How does a binder grip a helical surface where leucines and alanines lie among polar amides and charged side chains? It has to cover the nonpolar groups without leaving their polar neighbors cut off from both water and a hydrogen-bonding partner. That is the problem posed by this site on tetratricopeptide repeat protein 36 homolog from Drosophila melanogaster, and the binder facing it is a 122-residue nanobody. Every structure and change in binding described here is predicted, not measured.

Target sequence: MPQANLTLSPHDQQVLDSIFNPLELSSLQTNNLIPAESDLKDEEPDTQAIKASRELELKAIALSESGELDGALELFQQSLNLAQRASVLNNRAQTLRLAKRDEEALDDLNKALELANDQQTRTKCHAHCQRGVLYRKLDNLEAARADFEAAAQLGSKFAREQLVEINPYAALCNQMLRQAFDQLK

Starting nanobody: DVQLVESGGGLVQPGGSLRLSCAASGFTISRSAMGWFRQAPGKEREFIGAIVGSGGNTFYAVSVKGRFTISRDNSKNTLYLQMNSLRPEDTAVYYCAANRPDRYNIDEMDYWGQGTLVTVSS

Backbone model:
């Protein structure tokens, strides 16, 4: 029995949101505790293998955007053969999701998050968002929340919105407060 | 045993053209990543270009892009490097390299030829 938000003054709404949506504290950008999404970067060595892998990755992304999913998947595999890169696994997972091959996409995202280091925050953020969506689709809300929390810490607005939608504590707290308030009447 | 043998090197004038061949034995090139490298006297070995995958995707160093072309003939098990618009700075020993099947990392090649000298001088 989730409670709908009450119409209150802006200050009162912010206080209630803080109590019932604890992750909203981390979204108060005036504190600058969460990096902006525009600050996300992927830094990689500039070897010949990585350059060649990046060229194939870009071609594969273009094929995926045009709807040529099988061709894209072949190019992603050739890109991975040249260099094992978290970026390629993350982008292949998106194409696998479009092809409705969710189990393979999940495997790629697991490998992407294992490979990505702290210099690849863009890939990490996007991979967490994708894996969170897959876990939510599988009704594994604890795993989905963990992924969206990681992406939110990296600055994802999408992940913060997902956490609000699936936050069972806020829904329970709203129900309990309404019941307590009704009893005082 | 895997063996790579380069041929076709020689002396050429600036602006000229030359075609290098790399005959492979002991493995089939159609499934391997293969590449060309060069080393000028006193310099580190430089990547020139590679051909990978069954579709034959090619990659080139910026210094040679548009002037050099890599191709392969699977029926002759031979890799080629067509060099056009040659410059004195292209003077080097040119090496063919290949990976065993299932290894596509062109930063670390498994097999190397002995090299063929290309000299670009008037």
């Amino acid at each position: 029995m989730p409670q709908a938000n009450l119409t209150l003054s802006p200050h009162d709404q912010q206080v209630l949101d803080s109590i019932f949506n604890p992750l909203e504290l981390s979204s108060l950008q005036t504190n600058n505790l969460i990096p902006a999404e525009s600050d996300l970067k992927d830094e990689e060595p500039d070897t010949q293998a990585i350059k060649a892998s990046r060229e194939l990755e870009l071609k594969a992304i273009a094929l995926s955007e045009s709807g040529e999913l099988d061709g894209a998947l072949e190019l992603f595999q050739q890109s991975l053969n040249l260099a094992q890169r978290a970026s390629v696994l993350n982008n292949r997972a998106q194409t696998l999701r479009l092809a409705k091959r969710d189990e393979e996409a999940l495997d790629d995202l697991n490998k992407a998050l294992e490979l990505a280091n702290d210099q690849q925050t863009r890939t990490k953020c996007h991979a967490h968002c994708q894996r969170g969506v897959l876990y939510r689709k599988l009704d594994n809300l604890e795993a989905a929340r963990a992924d969206f929390e990681a992406a939110a810490q990296l600055g994802s607005k999408f992940a913060r919105e997902q956490l609000v939608e699936i936050n069972p504590y806020a829904a329970l707290c709203n129900q309990m407060l309404r019941q307590a308030f009704d009893q005082l009447k | 045993d895997v063996q790579l043998v380069e041929s076709g090197g020689g002396l050429v004038q600036p602006g000229g053209s030359l075609r290098l061949s790399c005959a492979a034995s002991g493995f089939t090139i159609s499934r391997s990543a293969m590449g060309w490298f060069r080393q000028a006297p006193g310099k580190e070995r430089e990547f020139i270009g590679a051909i990978v995958g069954s579709g034959g995707n090619t990659f080139y160093a910026v210094s040679v892009k548009g002037r050099f072309t890599i191709s392969r003939d699977n029926s002759k098990n031979t890799l080629y490097l067509q060099m056009n618009s040659l410059r004195p700075e292209d003077t080097a020993v040119y090496y063919c390299a290949a990976n065993r099947p299932d290894r596509y990392n062109i930063d670390e090649m498994d097999y190397w030829g002995q090299g063929t000298l290309v000299t670009v001088s008037s």

Residues are numbered sequentially along each chain, not by an antibody scheme. At the start, the nanobody's framework residue F47 rests on target Q48. Its CDR2 loop meets target A52, E55, L56, Q78 and L82, while CDR3 reaches T47, Q48, A49, N81 and L82. Each round edits the baseline, meaning the best nanobody so far, and is judged against it.

Do V52Y and I106M together bring a gain in predicted affinity? In the baseline, V52 of CDR2 leans on target L82, and I106 of CDR3 lies against target Q48 and A49.

No, predicted affinity falls, and the baseline stays. The edited nanobody cannot be placed reliably, so its contacts are unknown. Tyrosine may be too bulky for the valine's space, or flexible methionine may fit less snugly than isoleucine.

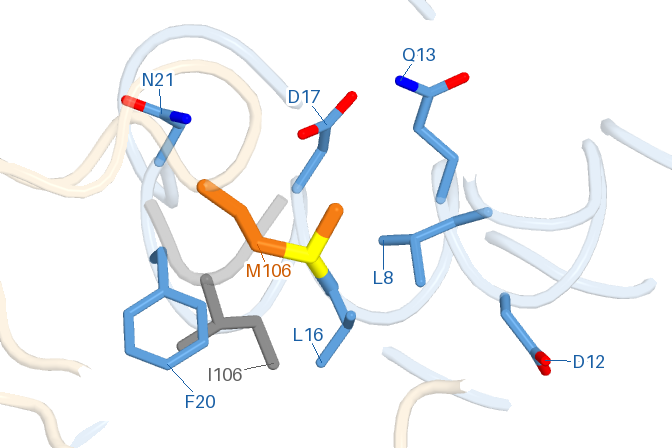
I106M is shown with the old binder laid onto the new pose, the old side chain gray, the new one orange, and target residues including L16, D17 and F20 blue. In every panel, a dashed line is a polar contact in that particular model; a bond that most other predictions lack is treated as absent in the text.

Should R31T, V52L, R103T and N105D go forward into affinity maturation? R31 in CDR1 and R103 in CDR3 have no lasting contact with the target, V52 touches target L82, and N105 in CDR3 only grazes target A49, N81 and L82.

No; the set is predicted to undermine binding and is dropped. No dependable complex emerges to explain why. Removing two positive charges and adding a negative one could matter, as could the larger side chain at 52.

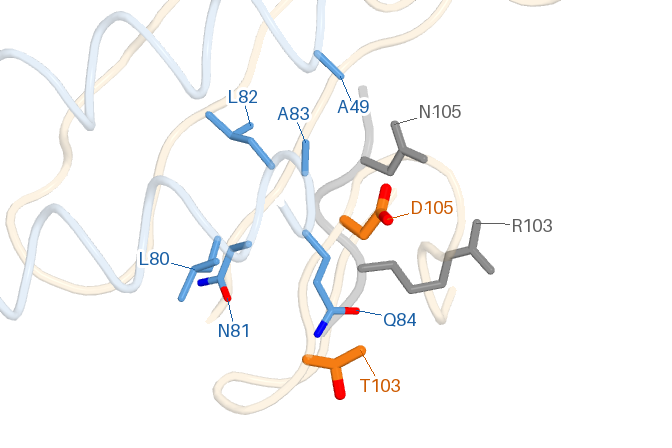
N105D and R103T appear with target A49 and the stretch from L80 to Q84.

Is there reason to worry that R31T with N57F might wreck binding? R31 has no steady partner, but N57 in CDR2 rests against target L56 and hydrogen-bonds to target Q78.

No, the pair is expected to enhance binding, and both edits enter the baseline. F57 gives up the hydrogen bond but lies against target L56, L75 and Q78, while T31 makes no steady contact. An aromatic ring covering leucines plausibly repays the loss of a polar bond, although this round does not separate the two edits.

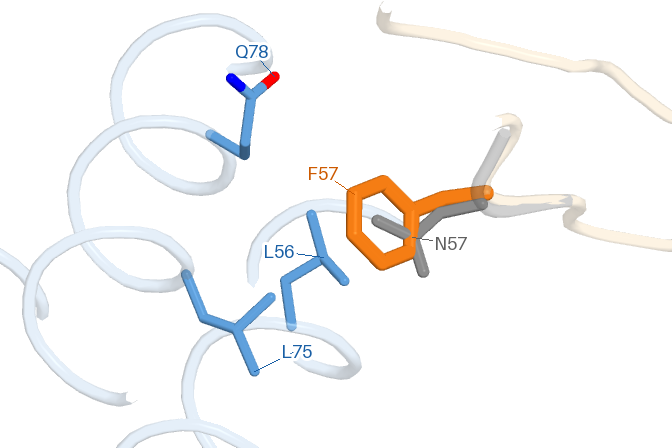
N57F is drawn with target L56, L75 and Q78.

If F57N, R103T, N105D and I106L were made, would binding suffer? F57 covers target L56, L75 and Q78, and R103 has no regular contact. N105 brushes target A49 and L82, and I106 sits against target Q48 and A49.

Yes, predicted binding would suffer badly, so the baseline stands. The model finds no trustworthy placement. Giving up the ring at 57 is a likely contributor, but the three CDR3 edits may share the blame.

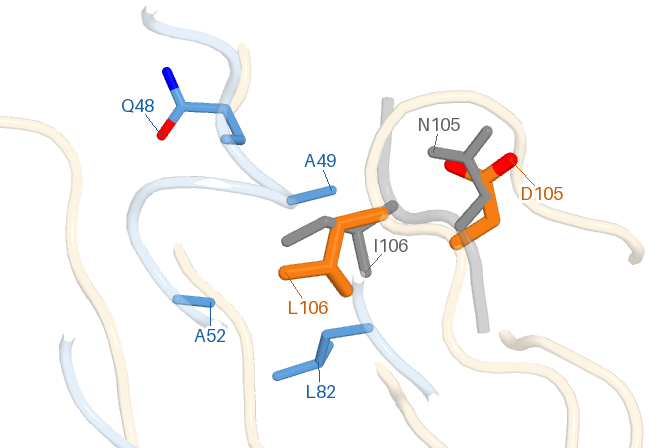
I106L and N105D are shown with target Q48, A49, A52 and L82.

Is the combination of F57T, P101K, I106F and D107E predicted to raise affinity? F57 lies on target L56, L75 and Q78, I106 meets target Q48 and A49, and P101 in CDR3 has no steady contact. D107, also in CDR3, nestles against target T47, Q48 and A49, hydrogen-bonding to T47 and to the backbone of the other two.

No, computed affinity drops steeply, and none of the edits is kept. Without a reliable structure, the cause is conjecture. Aspartate suits the exposed backbone amides at the start of a helix, and glutamate's extra carbon could spoil that geometry. Losing proline might also loosen the loop.

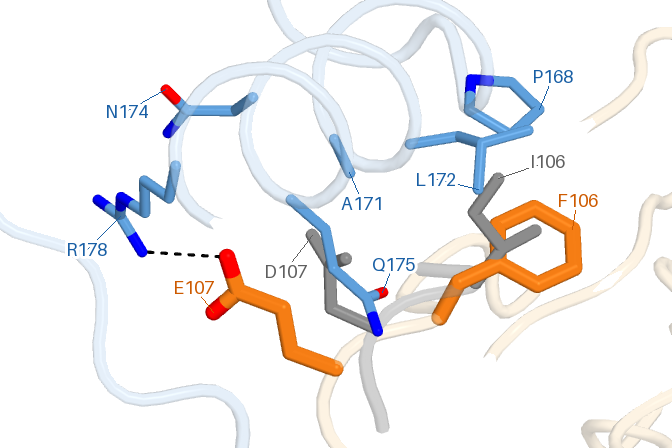
D107E and I106F appear with target residues including L172, Q175 and R178, the old binder laid onto the new pose.

Do V52W, F59M, Y104T and D107Q belong in a maturing design? In CDR2, V52 touches target L82, and F59 spans target A52, E55, L56 and L82. In CDR3, Y104 rests on target N81, and D107 bonds to target T47 and the backbone of Q48 and A49.

No; together they severely undermine modelled binding and are discarded. No convincing pose is found. The set removes two aromatic side chains and a charge from the interface while putting tryptophan in a valine's place, and any of these could be costly.

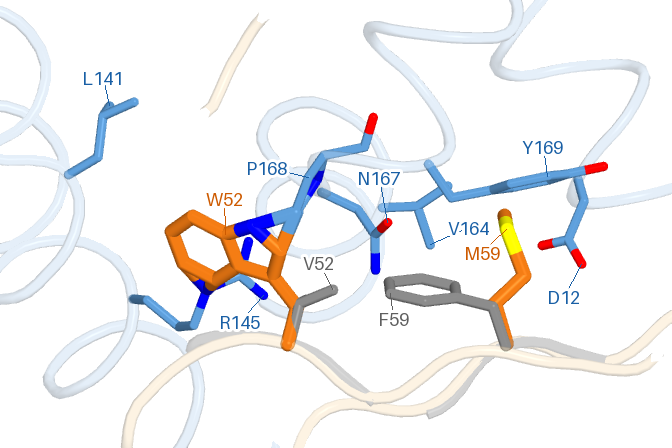
F59M and V52W are drawn with target residues including L141, V164 and Y169, the old binder laid onto the new pose.

Should R103S raise fears for binding? The arginine it replaces sits in CDR3 without any consistent hold on the target.

No, binding is predicted to improve slightly, and S103 joins the baseline. Serine makes no steady contact either, so contacts do not explain the gain. Shedding a long, charged side chain next to binder Y104 may help the loop indirectly.

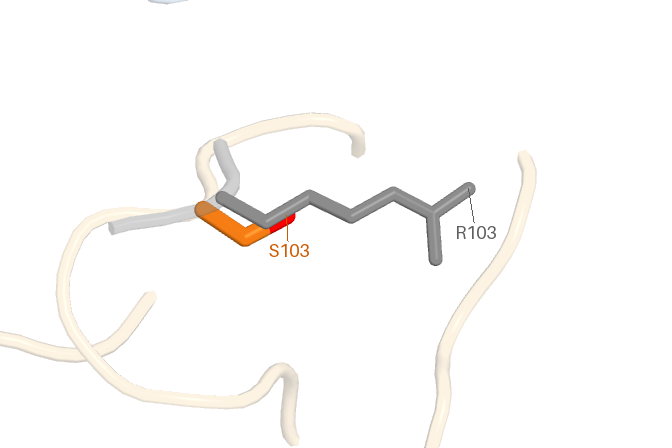
R103S is shown with no target residue close enough to be drawn.

Would binding suffer under A33V, V52I, F57N and D102G? A33 in CDR1 and D102 in CDR3 lack steady contacts, V52 meets target L82, and F57 covers target L56, L75 and Q78.

Yes, modelled binding would suffer, and the baseline is unchanged. N57 touches target L56 and regains its hydrogen bond to Q78, but does not reach L75. I52 still meets target L82, whereas binder F59 and Y104 both lose it, and V33 and G102 find no steady partner. Poorer coverage of the target's leucines is a reasonable explanation, though no single edit is isolated.

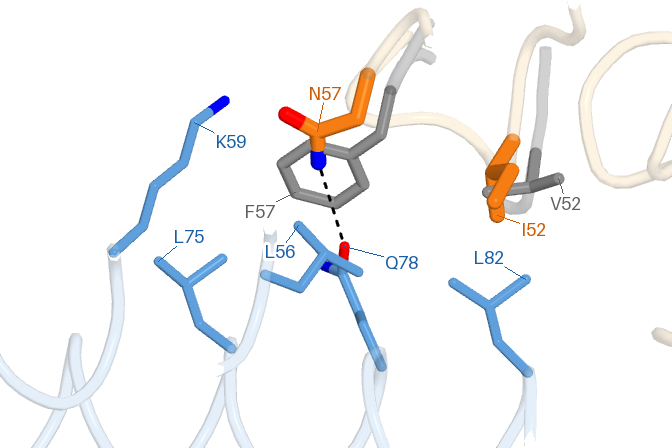
F57N and V52I appear with target L56, K59, L75, Q78 and L82.

Is Y104L expected to be a gain-of-affinity edit? In the current baseline, this CDR3 tyrosine lies against target N81 and L82.

No, it sharply reduces predicted affinity, and tyrosine stays. This edit alone leaves the nanobody without a reliable placement. Hydrophobicity by itself seems insufficient here, perhaps because leucine offers neither a flat ring nor a hydroxyl to the target's asparagine.

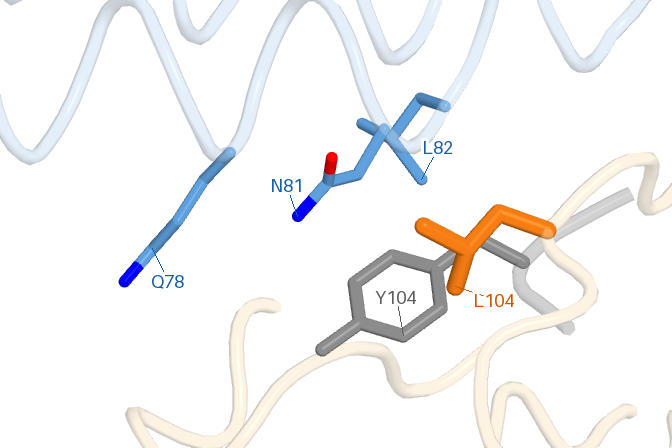
Y104L is drawn with target Q78, N81 and L82.

Should affinity maturation take up V52L and I106L on their own? V52 touches target L82, and I106 lies along target Q48 and A49.

No; the pair is computed to weaken binding and is set aside. L52 stays on target L82, and L106 keeps Q48 while trading A49 for L82. Elsewhere, binder F57 leaves target L75 and Q78 for K59, binder D107 stops packing against target A49, and binder K65 forms a salt bridge with target E55. The interface appears to shift, and the new contacts may not repay what is lost.

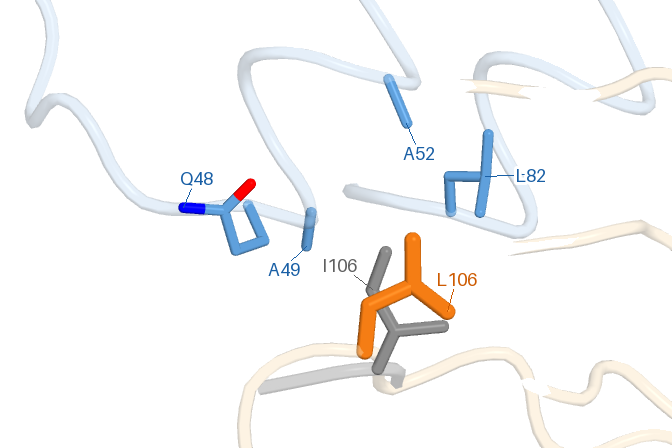
I106L is shown with target Q48, A49, A52 and L82.

Might V52I alone wreck binding? It adds one carbon to the CDR2 side chain that leans on target L82.

No, it seems to leave predicted binding about where it was, and the baseline keeps valine. I52 still touches target L82. Binder F57 exchanges target L75 and Q78 for K59, and binder F59 loses target E55. That same shift of F57 therefore probably cannot explain the previous round by itself.

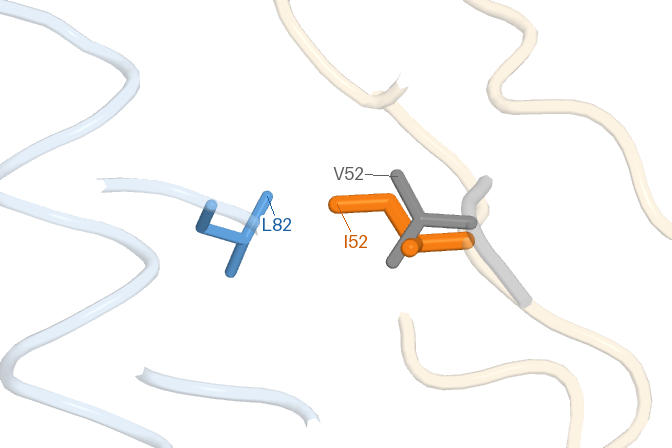
V52I appears beside target L82.

If V52W, F57W, Y104L and I106G were made, would the hold on the target suffer? V52 meets target L82, F57 covers target L56, L75 and Q78, Y104 rests on target N81 and L82, and I106 touches target Q48 and A49.

Yes, binding is expected to suffer greatly, and the baseline remains. No credible complex is obtained. Y104L was already very damaging alone and may be explanation enough, so little can be concluded about the bulky tryptophans or the flexible glycine.

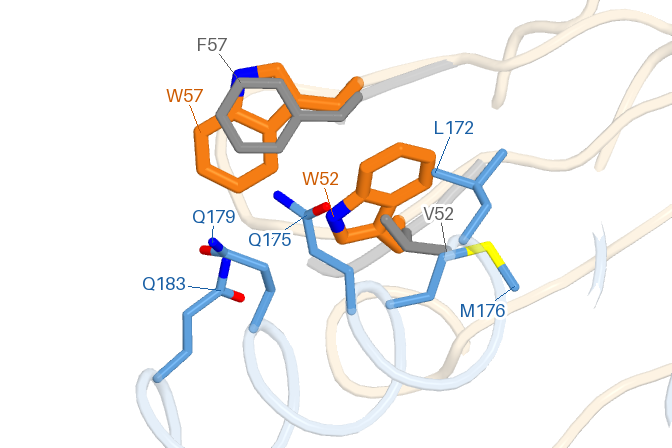
V52W and F57W are shown with target residues including L172, M176 and Q179, the old binder laid onto the new pose.

Do S32T, A33N, V52L and I106L add up to a gain in computed affinity? S32 and A33 in CDR1 make no steady contact, while V52 touches target L82 and I106 meets target Q48 and A49.

Yes, predicted affinity improves, and all four enter the baseline. L52 and L106 both press on target L82, and binder Y104 gains a hydrogen bond to target N81. Binder D107 loses its bond to target T47 and its packing against A49. The two leucines alone did worse on the same baseline, so one or both CDR1 edits make the difference. Since neither T32 nor N33 steadily touches the target, they may act by adjusting how the loops sit together.

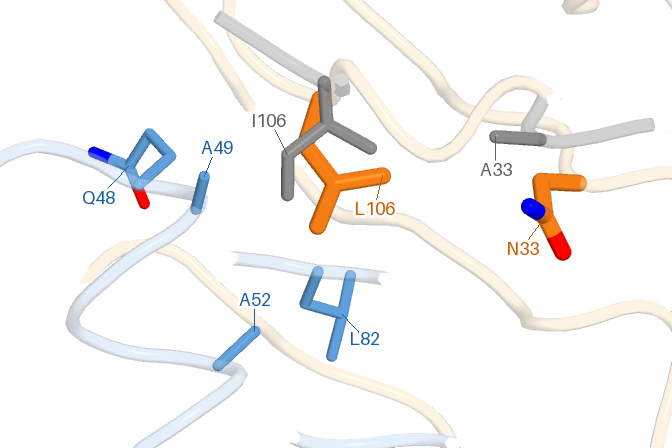
I106L and A33N are drawn with target Q48, A49, A52 and L82.

Should Y104T be carried into further maturation? The tyrosine now rests against target N81 and L82 and hydrogen-bonds to N81.

No; it is predicted to undermine binding, so Y104 is retained. T104 touches the same target residues and hydrogen-bonds to their backbone, and binder L106 gains contact with target Q48 and A49. These contacts do not account for the decline. Since leucine also fell short here, tyrosine's broad ring may supply a fit that neither smaller side chain matches.

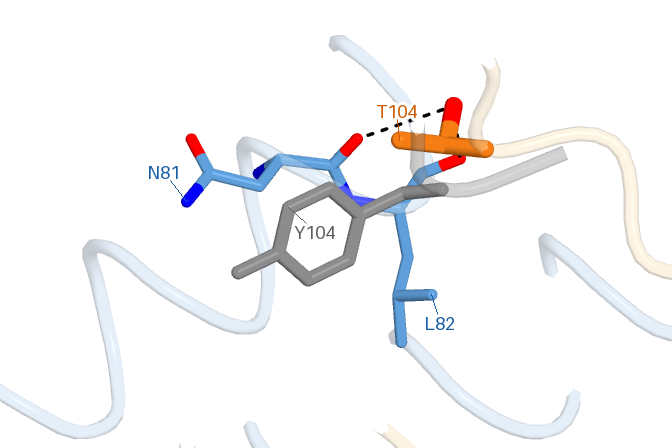
Y104T appears with target N81 and L82.

The best design overall carries R31T, S32T, A33N, V52L, N57F, R103S and I106L. It is predicted to bind far better than the starting nanobody, with moderate confidence in the modelled interface.

Final sequence: DVQLVESGGGLVQPGGSLRLSCAASGFTISTTNMGWFRQAPGKEREFIGAILGSGGFTFYAVSVKGRFTISRDNSKNTLYLQMNSLRPEDTAVYYCAANRPDSYNLDEMDYWGQGTLVTVSS

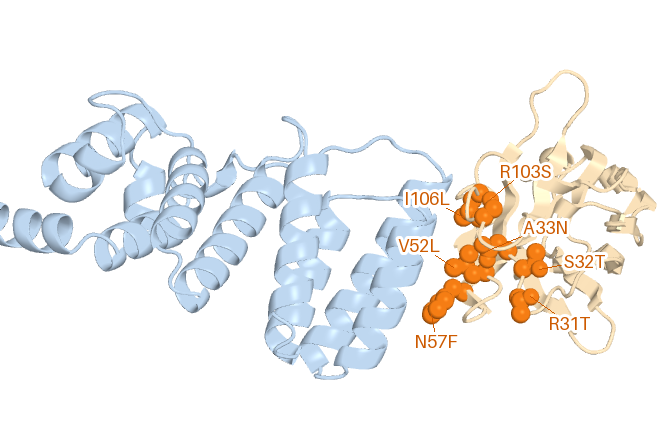
The whole final complex shows the target in pale blue and the binder in pale orange, with side chains that differ from the start as orange spheres.

For this target, the predictions favor nonpolar cover over its leucines, flanked by well-placed hydrogen bonds. In CDR2, that means phenylalanine at 57 over target L56 and L75, F59 against target A52, E55 and L56, and an aliphatic side chain at 52 on target L82. In CDR3, they favor tyrosine at 104 against target N81 and L82, an aliphatic residue at 106, and aspartate at 107 bonding to the backbone of target Q48 and A49. Framework F47 also rests on target Q48 but is never varied, and binder F59 and D107 change only alongside other edits, so the case for Y104 is the most direct.

The predictions argue against leucine or threonine at 104 and, less certainly, against small polar residues at 57 or large aromatics at 52. Positions without steady contacts matter too: serine is slightly preferred to arginine at 103, and the leucine pair at 52 and 106 is favored only when accompanied by the CDR1 edits S32T and A33N.